# Shaping a minibinder against ribosomal RNA large subunit methyltransferase H

How can a small protein cover a patch of leucine and phenylalanine side chains when charged and hydrogen-bonding groups lie right beside them? Burying nonpolar surface is favorable, but a polar group that loses its water needs a new partner. This is the problem that a site on bacterial ribosomal RNA large subunit methyltransferase H poses for a three-helix minibinder of 66 residues. All structures and binding outcomes here are computed predictions, not laboratory measurements.

Target sequence: MEIILLVVGHTHVDYAQKGLADFSKRLSHYGKFRTESVRDRAAQQAFLKPGDLLVLLDERGKHLKSIEFAAQLQKWMNAGPKRLVFAVGDAFGFDPDFRGMAHYELALSKMTFPHDLVRLLFAEQLYRAFAILRNEPYHHEG

Starting binder: SEESEEAQELKESFISILKHLGGDEKDAEEFLEEYVEYAKENGDPEQLKELEELFLEILEEIRKLR

Co-folded model of the target and the binder:
Amino acid sequence: MEIILLVVGHTHVDYAQKGLADFSKRLSHYGKFRTESVRDRAAQQAFLKPGDLLVLLDERGKHLKSIEFAAQLQKWMNAGPKRLVFAVGDAFGFDPDFRGMAHYELALSKMTFPHDLVRLLFAEQLYRAFAILRNEPYHHEG
Amino acid sequence: SEESEEAQELKESFISILKHLGGDEKDAEEFLEEYVEYAKENGDPEQLKELEELFLEILEEIRKLR
């Protein structure tokens, strides 16, 4: 199974580029993880394949605490999709057709974020979720 | 409260990001200024107030780590 962060456009802000690369490297320790950048919404929809499990990152979605997100991630991995795809919308969100294909809508926070920051925050939250599932000390490092 | 717990987890995520990137107070300010500018441009006064409070808390925590 591969986990894919599906974004529209490039990451522009330097700290976000560096942070996403760093957490992507850390995530590769747990399994196959990559970011896929597509040109536009049409390309975003075209990226999907049969058997993908699609999760939208959307502030209107369900907010999960870190422990709850880790449990939900385990459920998705146990379902055994070939690809677990987390999608970030563009500045205007998602097309209704693409939204209708989603299996879940996840909110990283009740607050909204610029897209570069959403990418970085997601990577950190995903890493934290794996650390929780593996009983590793990352979540305890207050 | 549930709102306080969510804000605390978000703060912890940002602090962890900055710690792992080796960031300092200036990096934290640059990171957070983009979000403040985004909130100003998108016109949500309630979100801007929440962001400014979070910004100050994150900077305070980063200063303690030095």

Binder helix 1 lays Leu10, Phe14 and Ile17 across the target's Phe113, Leu117, Leu120 and Leu121. Helix 2 reaches the target's Tyr15 and its loop from Thr112 to Pro114, while helix 3 meets target Met111. Every edit is to the binder, and each variant is made from, and compared with, the best design so far.

## E9A+S13Q+Y35E

E9A+S13Q+Y35E is predicted to bind more weakly than the start. Originally, binder Glu9, Ser13 and Tyr35 hydrogen-bond to the target's Ser66, Glu124 and Thr112 backbone, respectively. The variant cannot be placed reliably, so its contacts are unknown. Removing a polar anchor or bringing a charge beside target Phe113 could each be costly.

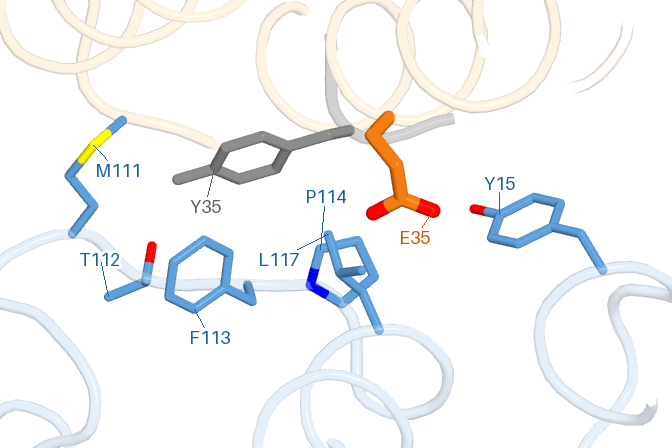
Y35E is overlaid on the earlier pose, with the old side chain gray, the new one orange, and target residues including Thr112, Phe113 and Pro114 blue. Only one of the repeated predictions is pictured each time, with dashes for its possible hydrogen bonds; a bond that most other predictions lack is treated as absent in the text.

## E34D

E34D leaves predicted binding about the same, and the starting design stays. The shorter acid gives up contact with target Val13, and binder Gln47 loses its hydrogen bonding to target Thr112. Neither interaction seems essential here.

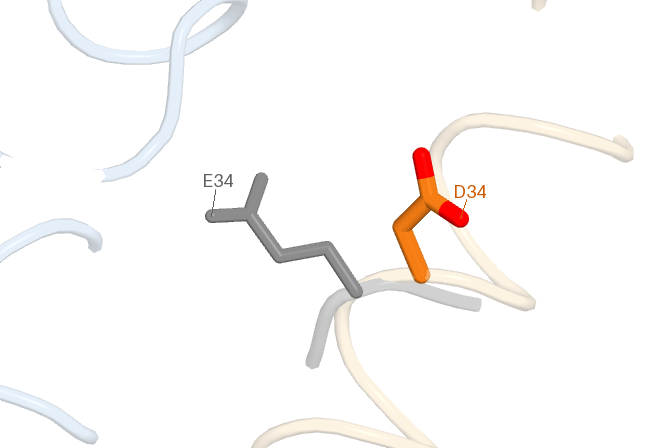
E34D is shown with the old binder laid onto the new pose and no target residue near enough to draw.

## S13K+L21Q+E34M

With S13K+L21Q+E34M, the modelled interface deteriorates. Binder Lys13 trades serine's hydrogen bond to target Glu124 for bonds to the target's Gln125 and Leu108 backbone. Binder Gln21 leaves target Asp22 and bonds to the backbone of target Tyr15, while binder Met34 adds contact with target Leu117. The new bonds may not repay the cost of stripping water from polar groups, though no edit can be singled out.

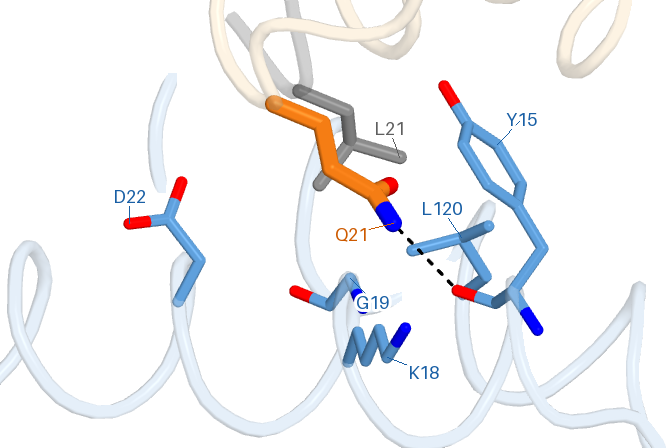
L21Q appears beside target Tyr15, Lys18, Gly19 and Asp22.

## E6Q+I17H+E50Y

E6Q+I17H+E50Y brings a large predicted loss, with no trustworthy bound arrangement. Beforehand, binder Glu6 forms a salt bridge with target Lys110, Ile17 rests against target Phe23, Leu120 and Glu124, and Glu50 only grazes target Met111. A polar imidazole in the largely greasy site of Ile17 is a plausible cause, but it is not tested alone.

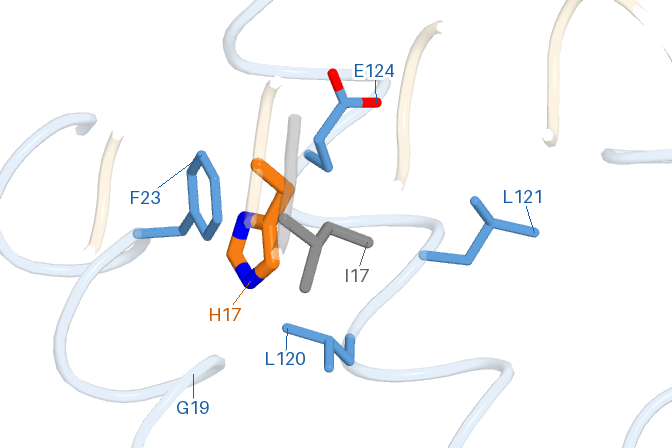
I17H is superimposed on the earlier pose among target Phe23, Leu120, Leu121 and Glu124.

## S4E+F31I+Y38H

S4E+F31I+Y38H is predicted to bind much more tightly and becomes the best design so far. Binder position 4 has no lasting target contact either way, and Ile31 keeps phenylalanine's contacts with target Tyr15 and Leu117. Where binder Tyr38 simply leans on target Pro114, histidine also touches target Phe113 and hydrogen-bonds to target Thr112.

A compact ring with polar nitrogens may suit this partly polar loop, but the credit belongs to the three edits jointly, and all are carried forward. Nearby contacts shift too: binder Glu34 now meets target Tyr15, and binder Leu21 meets target Lys18.

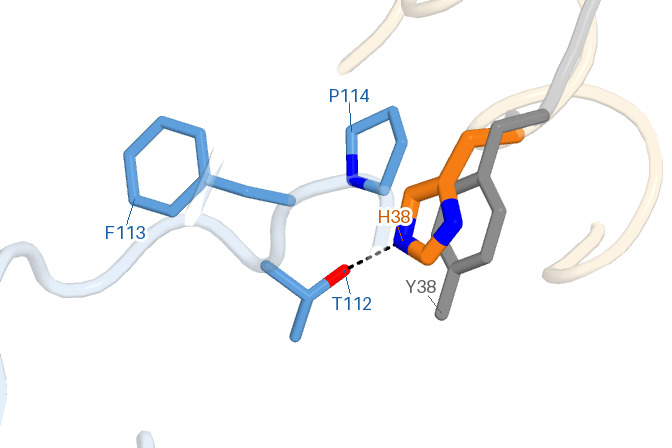
Y38H is drawn with target Thr112, Phe113 and Pro114.

## S13K+S16Q+E34V

S13K+S16Q+E34V comes out far behind in the prediction. The binder's Ser13, Ser16 and Glu34 hydrogen-bond to the target's Glu124, Tyr138 and Tyr15, respectively, and each replacement loses that bond. Lys13 bonds to target Gln125 instead, which apparently does not compensate.

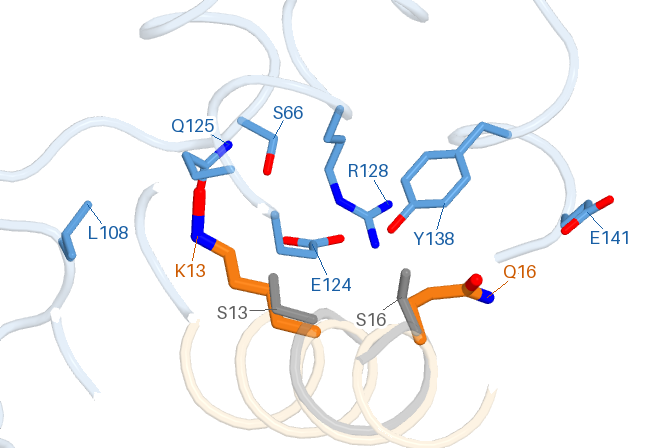
S16Q and S13K are shown near target Glu124, Gln125, Arg128 and Tyr138.

## E6N+L21M+Y35I

The prediction hardly moves for E6N+L21M+Y35I, which is not kept. Binder Asn6 lacks the salt bridge to target Lys110, and Met21 shifts from target Lys18 to target Tyr15 and Gly19. Binder Ile35 still touches target Phe113 and Leu117, but cannot make tyrosine's bond to the target's Thr112 backbone. Either the lost interactions are worth little, or the edits offset one another.

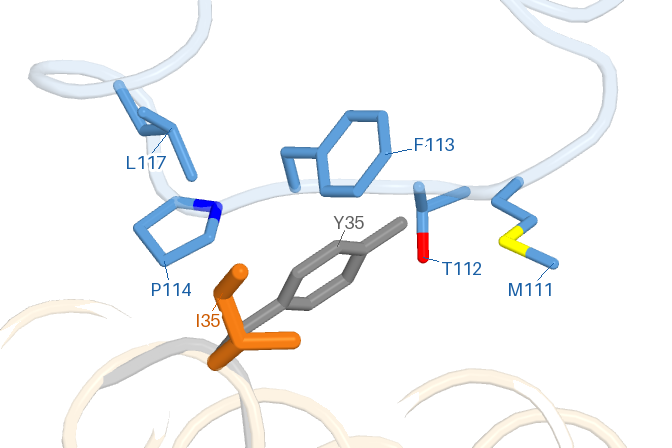
Y35I faces target Met111 through Pro114, along with Leu117.

## E12Y+S16F+Q47Y

E12Y+S16F+Q47Y is expected to be a much weaker binder. Binder position 12 still only skims target Arg128, and position 47 stays against target Met111. Binder Phe16 gains contact with target Phe23 and Tyr127 but forfeits serine's hydrogen bond to target Tyr138. Binder His20 also loses touch with target Asp22 and Phe23, suggesting that the new ring crowds its neighbor.

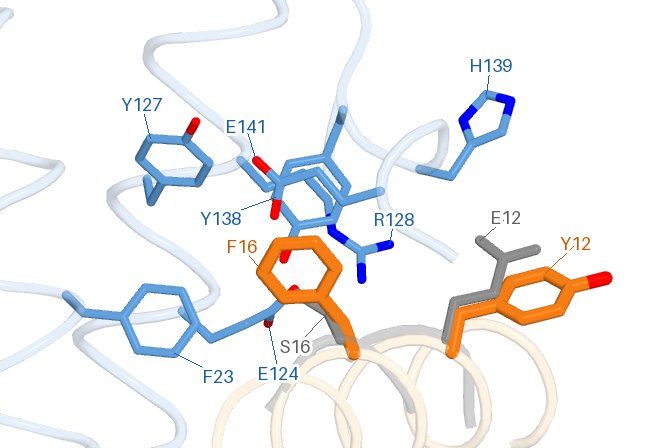
S16F and E12Y appear with target Phe23, Tyr127, Arg128 and Tyr138.

## K19N

K19N gives a predicted loss. Neither side chain holds a steady contact with the target, so the contacts offer no explanation. Asparagine's low helix propensity or the missing positive charge might matter.

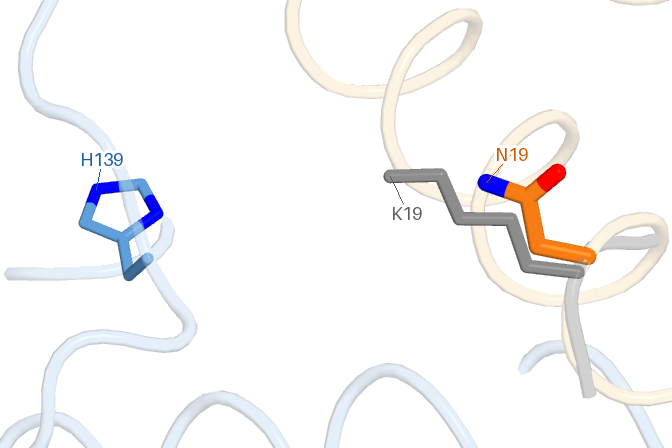
K19N is shown with target His139.

## E6K+E9D+E30S

E6K+E9D+E30S comes out about level in the prediction and is set aside. Binder Lys6 loses the salt bridge to target Lys110 but bonds to the target's His63 backbone. Binder Asp9 retains hydrogen bonding to target Ser66, while Ser30 largely withdraws from target Tyr15. In this combination, even charge reversal at position 6 is tolerated.

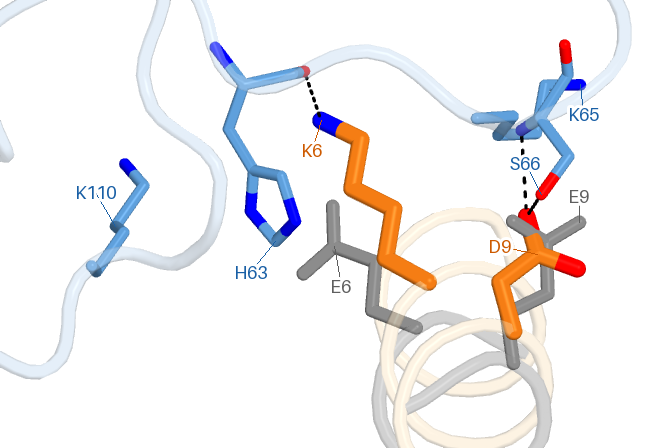
E6K and E9D lie alongside target His63, Lys65, Ser66 and Lys110.

## E9S

With E9S, the design is predicted to bind more weakly. Binder Glu9 lies against target Lys65 and hydrogen-bonds to both backbone and side chain of target Ser66, which serine scarcely reaches. Since aspartate keeps those bonds and the alanine-containing variant falls behind, a carboxylate seems to be the useful feature.

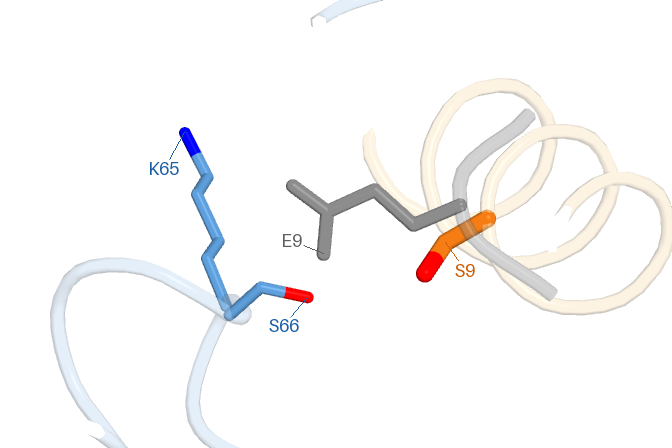
E9S is drawn next to target Lys65 and Ser66.

## E5N+E6A+E34D

Predicted binding is essentially unchanged by E5N+E6A+E34D, so these edits are not retained. The salt bridges from binder Glu5 and Glu6 to target Lys65 and Lys110 disappear, while binder Asp34 preserves the hydrogen bond to target Tyr15. The bridges probably contribute little, as is common where water competes for the charges.

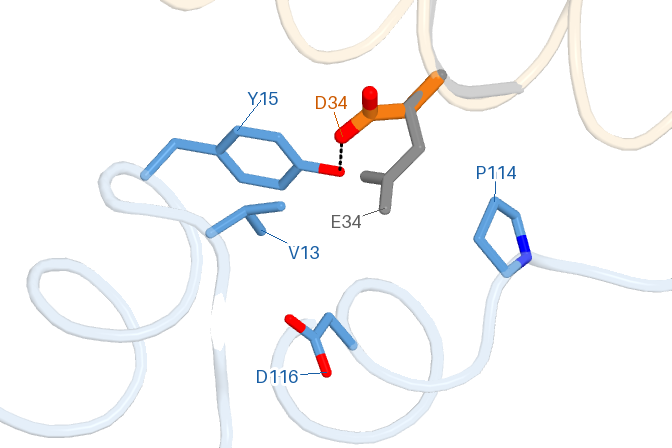
E34D sits among target Val13, Tyr15, Pro114 and Asp116.

## S13Y

The modelled interface deteriorates with S13Y. Tyrosine reaches the target's Leu121, Gln125 and Arg128 and bonds to its Ser66, but serine's bond to target Glu124 is gone. Binder Glu9 also loses its bond to the Ser66 side chain. A large residue here seems to gain contacts at the expense of more useful ones.

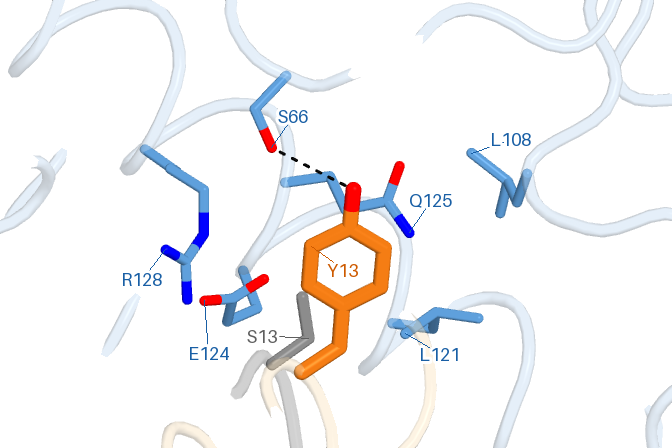
S13Y is surrounded by target Ser66, Leu121, Glu124, Gln125 and Arg128.

## E34F

E34F produces a large predicted loss. Binder Glu34 hydrogen-bonds to target Tyr15, although it lies near the like charge of target Asp116. Phenylalanine removes that repulsion and touches target Val13, Pro114 and Leu117, but the hydrogen bond goes, and binder Phe14 loses contact with Leu117. The ring may disturb existing packing as well as removing a polar partner.

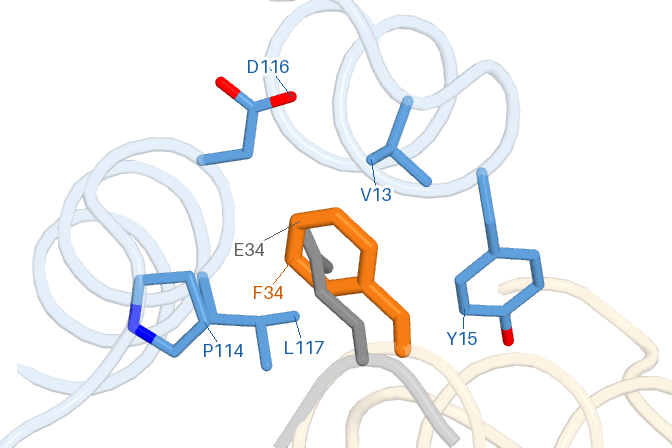
E34F is shown with target Val13, Tyr15, Pro114, Asp116 and Leu117.

## I17L

I17L is expected to make a far weaker binder. Leucine keeps isoleucine's contacts with target Leu120, Leu121 and Glu124 and adds target Phe23, while binder Leu10 loses target Leu121. These shifts hardly explain so large an effect. Because the two side chains are isomers, the likely issue is shape: isoleucine branches closer to the backbone.

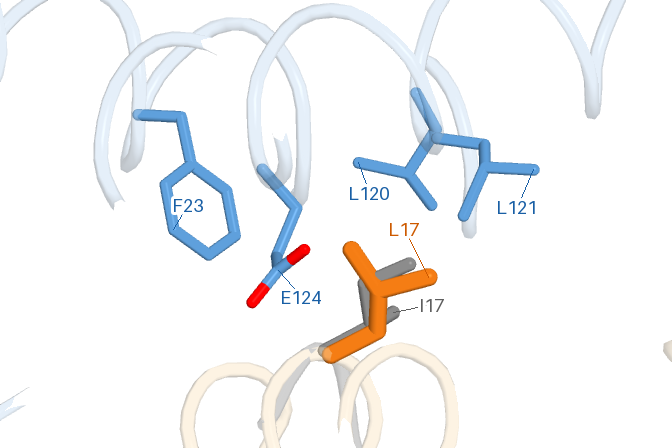
I17L lies against target Phe23, Leu120, Leu121 and Glu124.

## N42K

N42K makes no appreciable difference to the prediction and is not adopted. Binder Asn42 has no persistent target contact at this stage, and lysine merely brushes target Thr112.

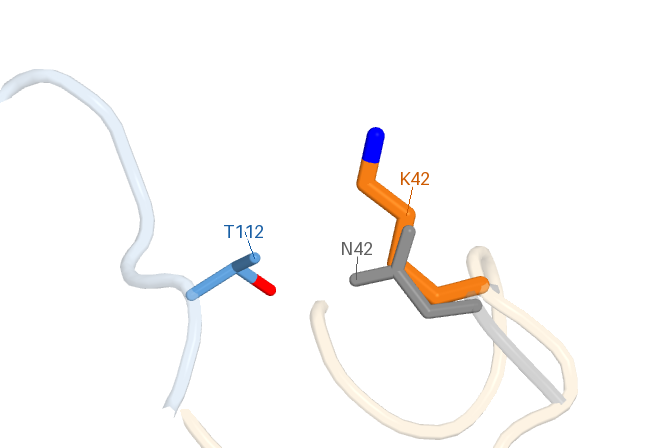
N42K is drawn near target Thr112.

## I17L+D27W+E34W

For I17L+D27W+E34W, the modelled interface deteriorates sharply, and no reliable placement emerges. The tryptophans replace binder Asp27, which forms a salt bridge with target Lys18, and binder Glu34, the partner of target Tyr15. I17L is already very costly alone, so their share of the loss is unknown.

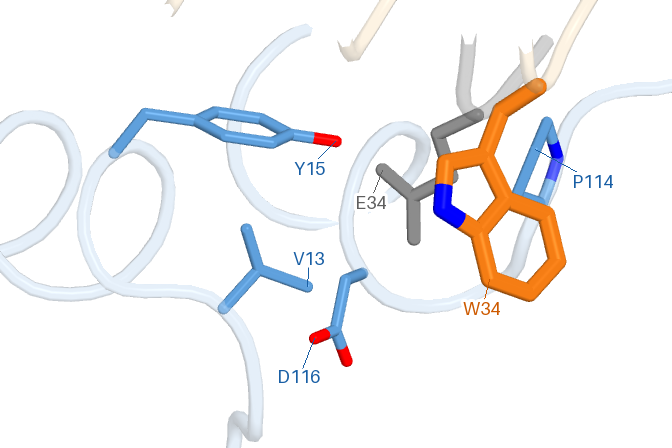
E34W is laid onto the earlier pose beside target Val13, Tyr15, Pro114 and Asp116.

## L10Y

L10Y is predicted to bind much more weakly. Binder Leu10 nestles against target Phe113 and Leu121, whereas tyrosine leaves both and hydrogen-bonds to target His63 and Ser109. Those bonds appear to be a poor exchange for nonpolar packing.

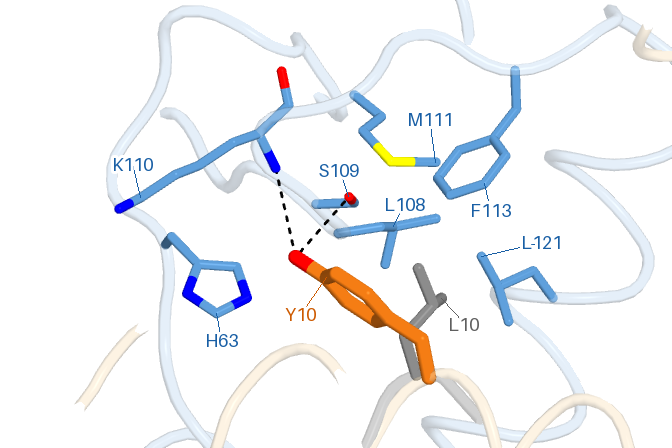
L10Y appears among target His63, Ser109, Phe113 and Leu121.

## Y35A

Y35A comes out ahead in the prediction and is carried forward. Binder Tyr35 spreads over the target's Met111 to Pro114 and Leu117, bonding to its Thr112 backbone. Alanine touches only target Phe113. However, binder Asn42 now hydrogen-bonds to target Thr112, and binder Glu34 is no longer close to target Asp116. Removing the bulky ring may let helix 2 settle more comfortably against the loop.

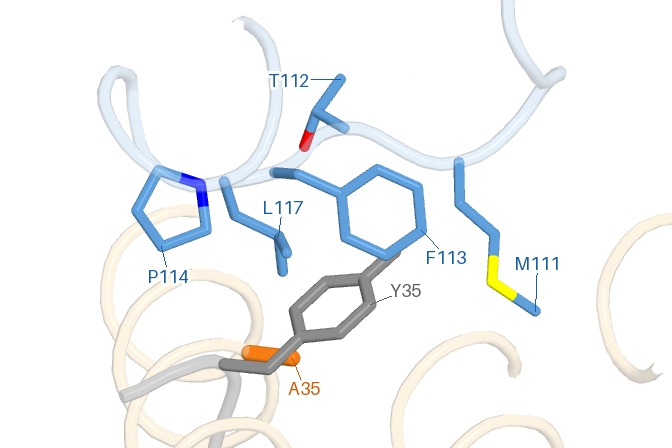
Y35A is shown opposite target Met111 through Pro114 and Leu117.

## S4E+F31I+Y35A+Y38H

The best design overall combines S4E+F31I+Y35A+Y38H. It is predicted to bind far more tightly than the start, with a confidently modelled interface.

Final binder: SEEEEEAQELKESFISILKHLGGDEKDAEEILEEAVEHAKENGDPEQLKELEELFLEILEEIRKLR

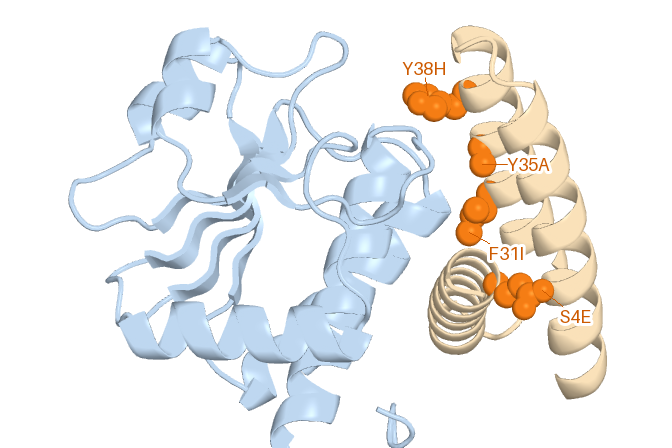
The whole final complex shows the target in pale blue and the binder in pale orange, with side chains changed from the start as orange spheres.

## What this target wants from a binder

The predictions favor a closely fitted nonpolar center, with binder Leu10, Phe14 and Ile17 covering target Phe113, Leu117, Leu120 and Leu121. Avoid tyrosine at position 10 and even leucine at 17. The role of Phe14 is inferred from its contacts alone.

Around that center, they favor small or acidic hydrogen-bonding partners: binder Ser13 for target Glu124, a carboxylate at position 9 for target Ser66, and another at 34 for target Tyr15. Binder Ser16 appears to suit target Tyr138, though that evidence comes only from combined edits. Every variant that enlarges position 13 or 16, or makes 34 nonpolar, falls behind.

On binder helix 2, the predictions favor alanine over tyrosine at 35. They also favor Ile31 against target Tyr15 and Leu117 and His38 against target Thr112 to Pro114, as members of a jointly tested set. The salt bridges at binder positions 5 and 6 look dispensable. Throughout, the predictions favor side chains that fit and preserve their neighbors' interactions over those that simply touch more of the target.